Mutating a nanobody against the ATP synthase epsilon chain

Target, the ATP synthase epsilon chain of Aliarcobacter butzleri: MDTIKLSIVTPNGEIFNDDVKTVTLPGKEGEFGVLPGHSSLVSSLTVGVIVIEKVDSTEAVAINWGHVKVDEKSVDVLADGAIALTAGKDSEIAKNIEAAKELVNSVKDSNISVAAVEAKINSFA

Starting nanobody, numbered sequentially along its chain: QVQLVESGGGLVQAGGSLRLSCAASGSHKSAWDYGWYRQAPGKQRELVAAIIDKIQNSYADSVKGRFTLSRDNAKNTVYLQMNSLKPEDTAVYYCNVMQVDAYWGQGTQVTVSS

The site comprised strand residues of the target, including Val42, Ser44, His67, Lys69 and Leu78, and loop residues such as Pro11, Asn12, Trp65 and Asp80. The nanobody's framework met the loops, while its CDRs lay mainly against the strands. All structures and binding effects described here were predicted by computer, and none was measured in a laboratory.

The first variant combined Asp53Gly and Tyr59Arg in CDR2. Asp53 had rested against the target's Val42, and Tyr59 had grazed its Trp65. Predicted affinity decreased sharply from that of the starting design, and no reliable complex emerged. Either a more flexible loop or a new positive charge could have been responsible.

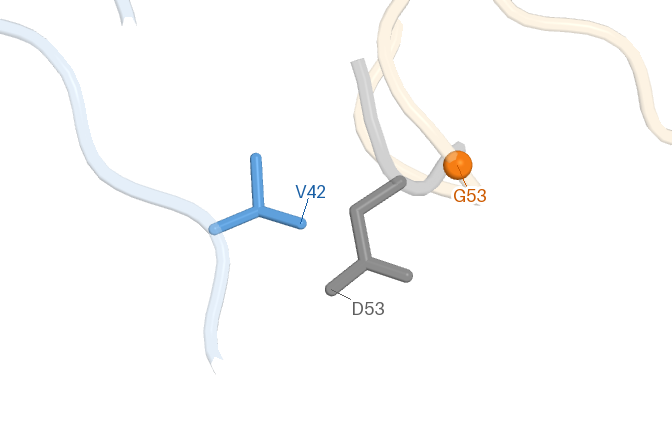
Asp53Gly near target Val42, overlaid on the earlier design's pose, with the old side chain gray, the new one orange and target residues blue. The close-ups each come from a single predicted structure, whose polar contacts are dashed; the text follows the consensus of the predictions, so the two can differ.

The next variant paired Asp33Gln with Ser58Met. Asp33, in CDR1, had formed a salt bridge with the target's Lys69, while Ser58, in CDR2, had brushed its Trp65 and His67. This variant was predicted to bind far more weakly. Its placement was uncertain, and the effect of losing a charge could not be separated from that of adding bulk.

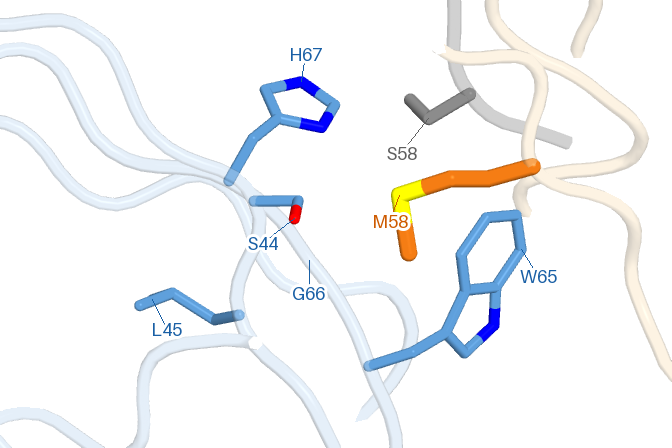
Ser58Met with target Ser44, Leu45, Trp65, Gly66 and His67.

Asp33Pro and Asp53Thr replaced the two aspartates that had met the target's Lys69 and Val42, respectively. Computed binding went down steeply, leaving no dependable pose. Proline restricts the backbone and threonine branches close to it, so either might have distorted its loop.

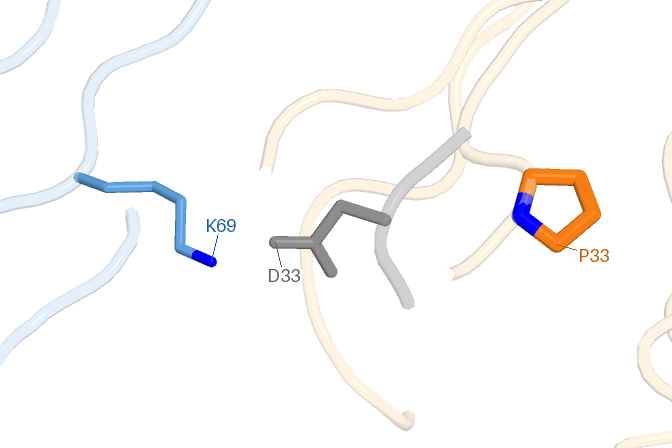
Asp33Pro near target Lys69, overlaid on the earlier design's pose.

Asp33Asn exchanged the partner of the target's Lys69 for a neutral residue of similar shape, and Tyr59Phe took the hydroxyl from the ring beside its Trp65. Predicted affinity was much lower. Although both mutations were conservative, the nanobody no longer settled convincingly on the target.

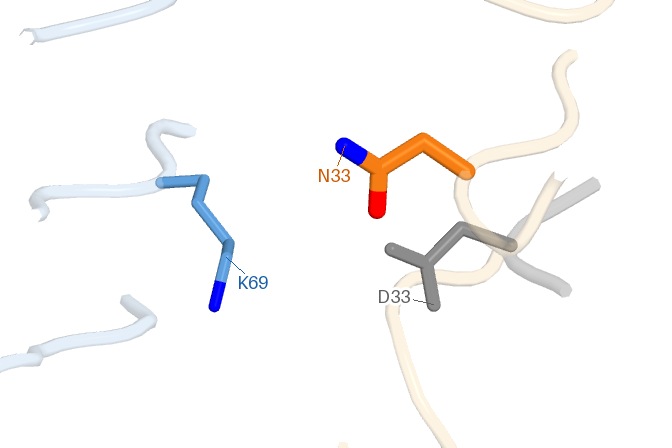
Asp33Asn with target Lys69.

Asp33Gln was then tested alone, again replacing the carboxylate that faced the target's Lys69. The variant was predicted to bind far worse, with no trustworthy pose. This mutation was therefore damaging by itself, perhaps because glutamine took up room without offering a compensating charge. The starting design remained the running best.

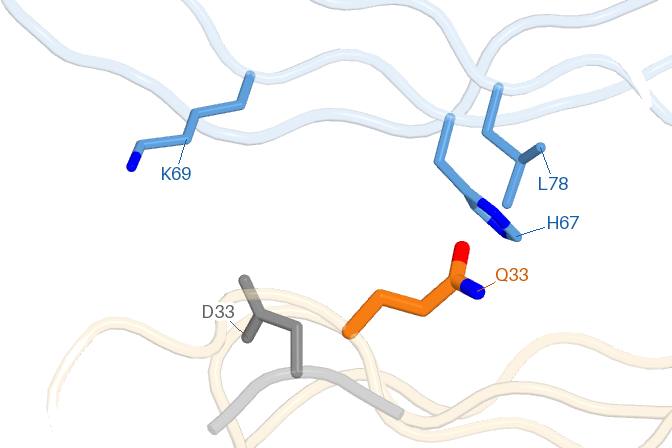
Asp33Gln with target His67, Lys69 and Leu78.

The following variant carried Ser58Asp and Met98Tyr. Ser58 had made only glancing contact with the target's Trp65 and His67, and Met98, in CDR3, had lain against its His67 and Leu78. Predicted affinity increased, and both mutations were carried into a new running best. Asp58 packed against the target's His67 and hydrogen-bonded to both it and Ser44, while Tyr98 kept the methionine's two partners. A carboxylate is a good acceptor for hydroxyl and imidazole donors, which plausibly explained the gain, although neither mutation was tested alone.

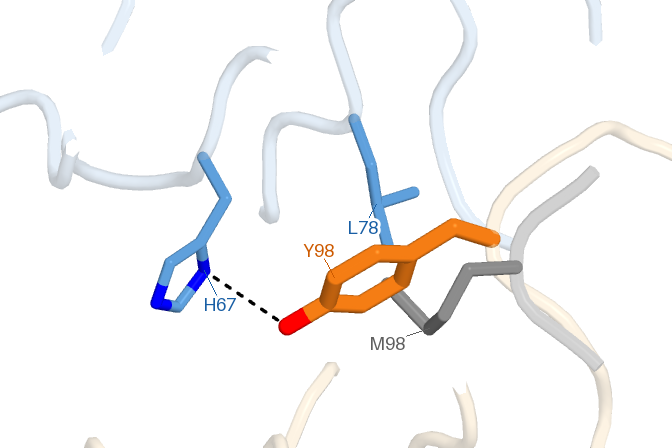
Met98Tyr with target His67 and Leu78.

Ala50Arg and Val100Ile enlarged two binder residues that had scarcely reached the target's His67 and Val9, respectively. Computed binding fell far below that of the running best, and no credible pose was found. Arginine, much the larger change, may have crowded the surface around His67, but isoleucine could not be ruled out as the cause.

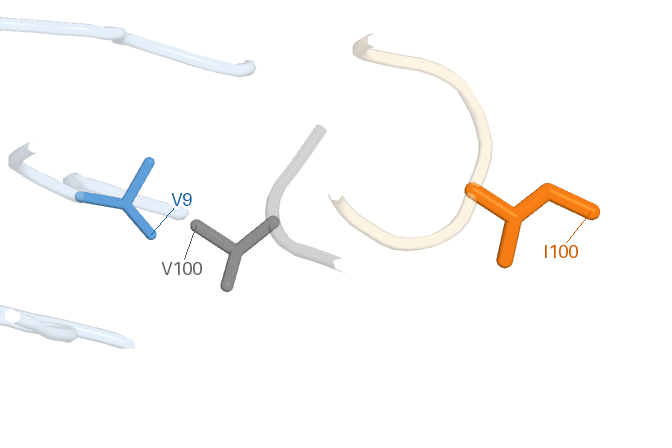
Val100Ile near target Val9, overlaid on the earlier design's pose.

Tyr98His altered the ring that had covered the target's His67 and Leu78. The variant was predicted to bind much more weakly. His98 still touched Leu78 but met the target's Asp76 in place of His67. The more polar ring was probably a poor match for the leucine's hydrocarbon surface.

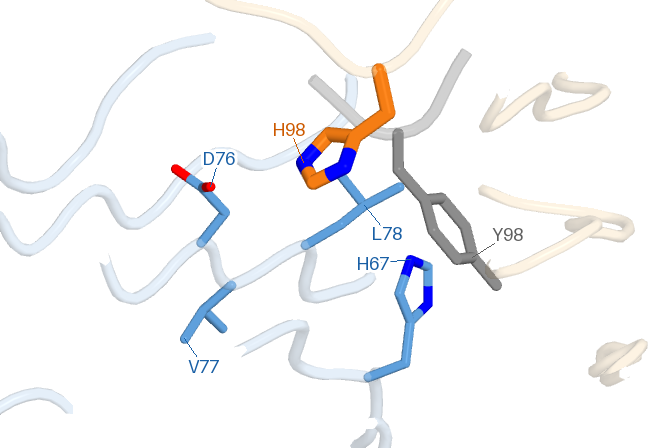
Tyr98His with target His67, Asp76, Val77 and Leu78.

Ile52Leu moved the branch point of a CDR2 side chain that had packed against the target's Val42 and His67. Predicted affinity was essentially unchanged, and the mutation was not kept. Leucine made the same contacts, suggesting that the exact shape of this hydrophobic group mattered little.

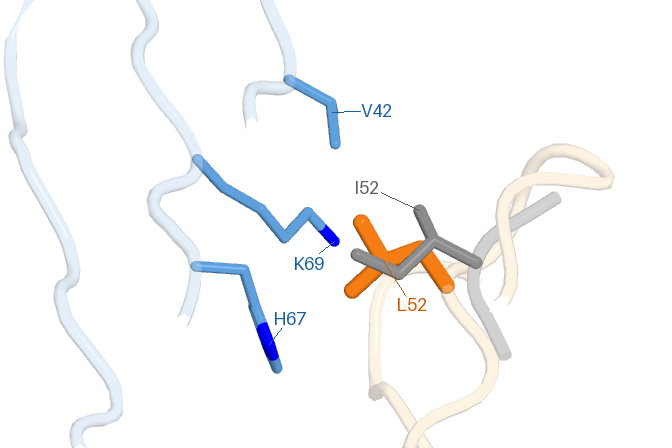
Ile52Leu with target Val42, His67 and Lys69.

Tyr98Val put a small aliphatic residue in place of the ring lying on the target's His67 and Leu78. Computed binding stayed about level, so the running best stood. Val98 retained only Leu78, while the binder's Asp53 gained contact with the target's Val42. Since valine was tolerated and histidine was not, nonpolar contact with Leu78 seemed to count for more than an aromatic ring.

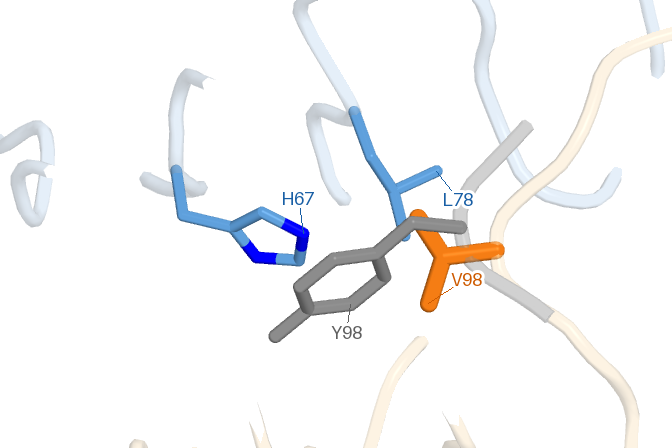
Tyr98Val with target His67 and Leu78.

Val100Gln introduced a polar group where the CDR3 valine had lightly touched the target's Val9. The variant was predicted to bind about as well as the running best and was set aside. Gln100 merely skimmed the target's Glu14, so one marginal contact had apparently replaced another.

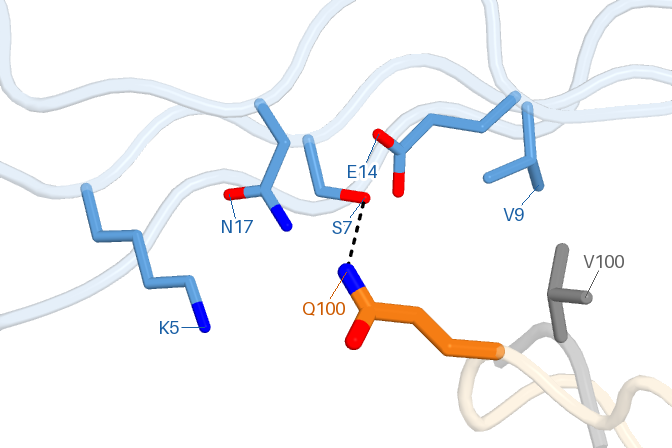
Val100Gln with target Lys5, Ser7, Val9, Glu14 and Asn17.

Asp33Gly removed the side chain that formed the salt bridge with the target's Lys69. Predicted affinity increased greatly, and this variant became the running best. Gly33 made no lasting contact itself, but neighboring Trp32 now packed against the target's Val42, His67 and Val68. Meanwhile, the binder's Leu47 lost contact with target Leu78, and its Ile52 with target Val42.

Glycine probably supplied the room or backbone freedom for the tryptophan to settle, more than repaying the lost salt bridge. Glutamine, asparagine and proline would have given up the charge without offering that freedom, although they were tried before positions 58 and 98 changed.

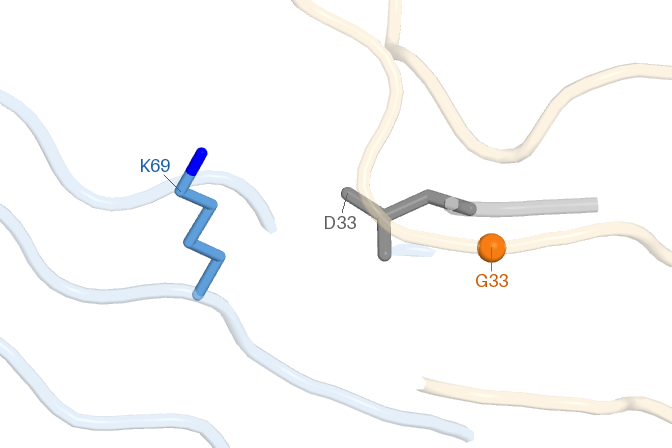
Asp33Gly with target Lys69.

Ala50Ser and Asp58Thr came next. Ala50 had sat at the edge of the target's His67, and Asp58 had hydrogen-bonded to that residue and to Ser44. Predicted affinity was far lower, and the pose became unreliable. Loss of the carboxylate was a reasonable explanation, but the added hydroxyl at position 50 may also have contributed.

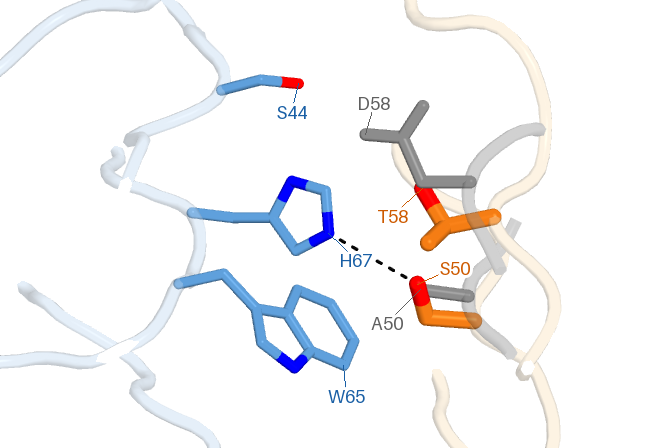
Asp58Thr and Ala50Ser with target Ser44, Trp65 and His67.

Another variant joined Ile52Leu to Tyr98Asn. In the running best, Ile52 touched the target's His67, and Tyr98 hydrogen-bonded to that histidine while packing against it and Leu78. Computed binding went down. Leu52 reached the target's Val42, Ser44 and His67, but Asn98 hardly met His67 or Leu78, and Asp58 lost its hydrogen bond to His67. New contacts from the binder's Tyr37 to target Leu78 and from its Gln56 to target Ser44 did not compensate. Because Ile52Leu had been neutral earlier, the small, polar asparagine was the likelier cause.

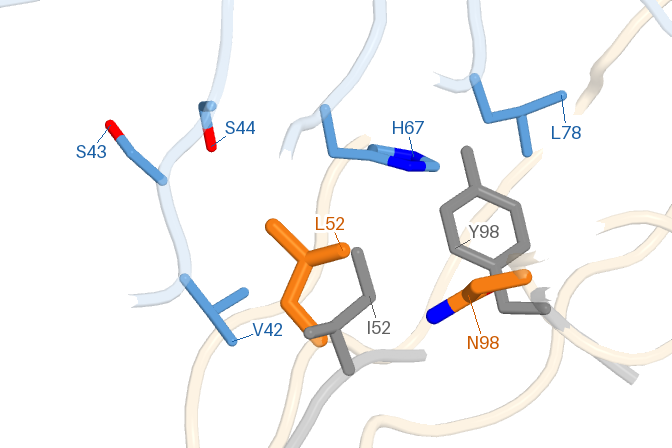
Ile52Leu and Tyr98Asn with target Val42, Ser43, Ser44, His67 and Leu78.

Ser30Ala and Ile52Val trimmed binder residues that had, respectively, grazed the target's Lys69 and pressed on its His67. Predicted affinity hardly moved, and neither mutation was retained. Both contacts persisted, and the binder's Trp32 also reached the target's Leu78. Position 52 again appeared tolerant of a different aliphatic residue.

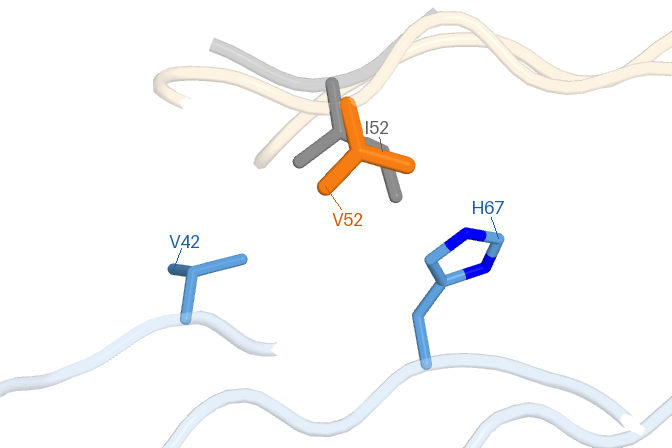
Ile52Val with target Val42 and His67.

Tyr59Gly and Tyr98Ala removed two rings from the binder, one just touching the target's Trp65 and the other engaging its His67 and Leu78. The variant was predicted to bind far worse and could not be placed with confidence. Alanine may have been too short to cover Leu78, or glycine may have loosened the end of CDR2.

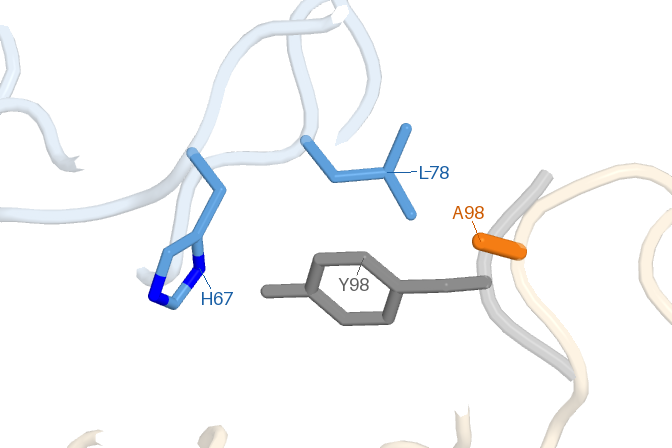
Tyr98Ala near target His67 and Leu78, overlaid on the earlier design's pose.

The best design overall carried Asp33Gly, Ser58Asp and Met98Tyr. It had a confidently modelled interface and was predicted to bind far more tightly than the starting nanobody.

Final sequence: QVQLVESGGGLVQAGGSLRLSCAASGSHKSAWGYGWYRQAPGKQRELVAAIIDKIQNDYADSVKGRFTLSRDNAKNTVYLQMNSLKPEDTAVYYCNVYQVDAYWGQGTQVTVSS

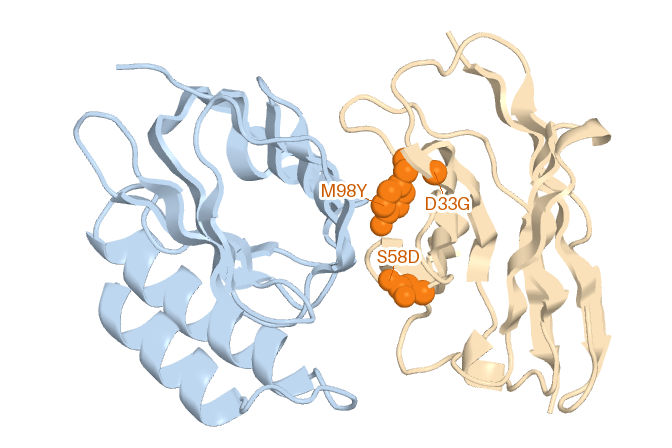
The final complex, with the target pale blue, the binder pale orange and side chains that differ from the start shown as orange spheres.

Taken together, the predictions favored a binder that surrounded the target's His67. Glycine at binder position 33 accompanied the packing of Trp32 over target Val42, His67, Val68 and Lys69. Aspartate at 58 supplied hydrogen bonds to target Ser44 and His67. Position 98 suited a side chain with enough nonpolar surface to cover target Leu78, either tyrosine or valine, and position 52 accepted isoleucine, leucine or valine.

The framework supplied much of the remaining interface, though these contacts were never tested by mutation. Its Tyr37, Arg45 and Trp104 lay against target Pro11, Gln44 and Arg45 met Asn12, Leu47 and Ala60 covered Trp65, and Lys64 formed a salt bridge with Asp109.

The predictions argued against glutamine at binder position 33 and histidine at 98. With less certainty, since these mutations came in pairs, they also disfavored asparagine or proline at 33, asparagine or alanine at 98, methionine or threonine at 58, and changes to Ala50, Asp53 or Tyr59.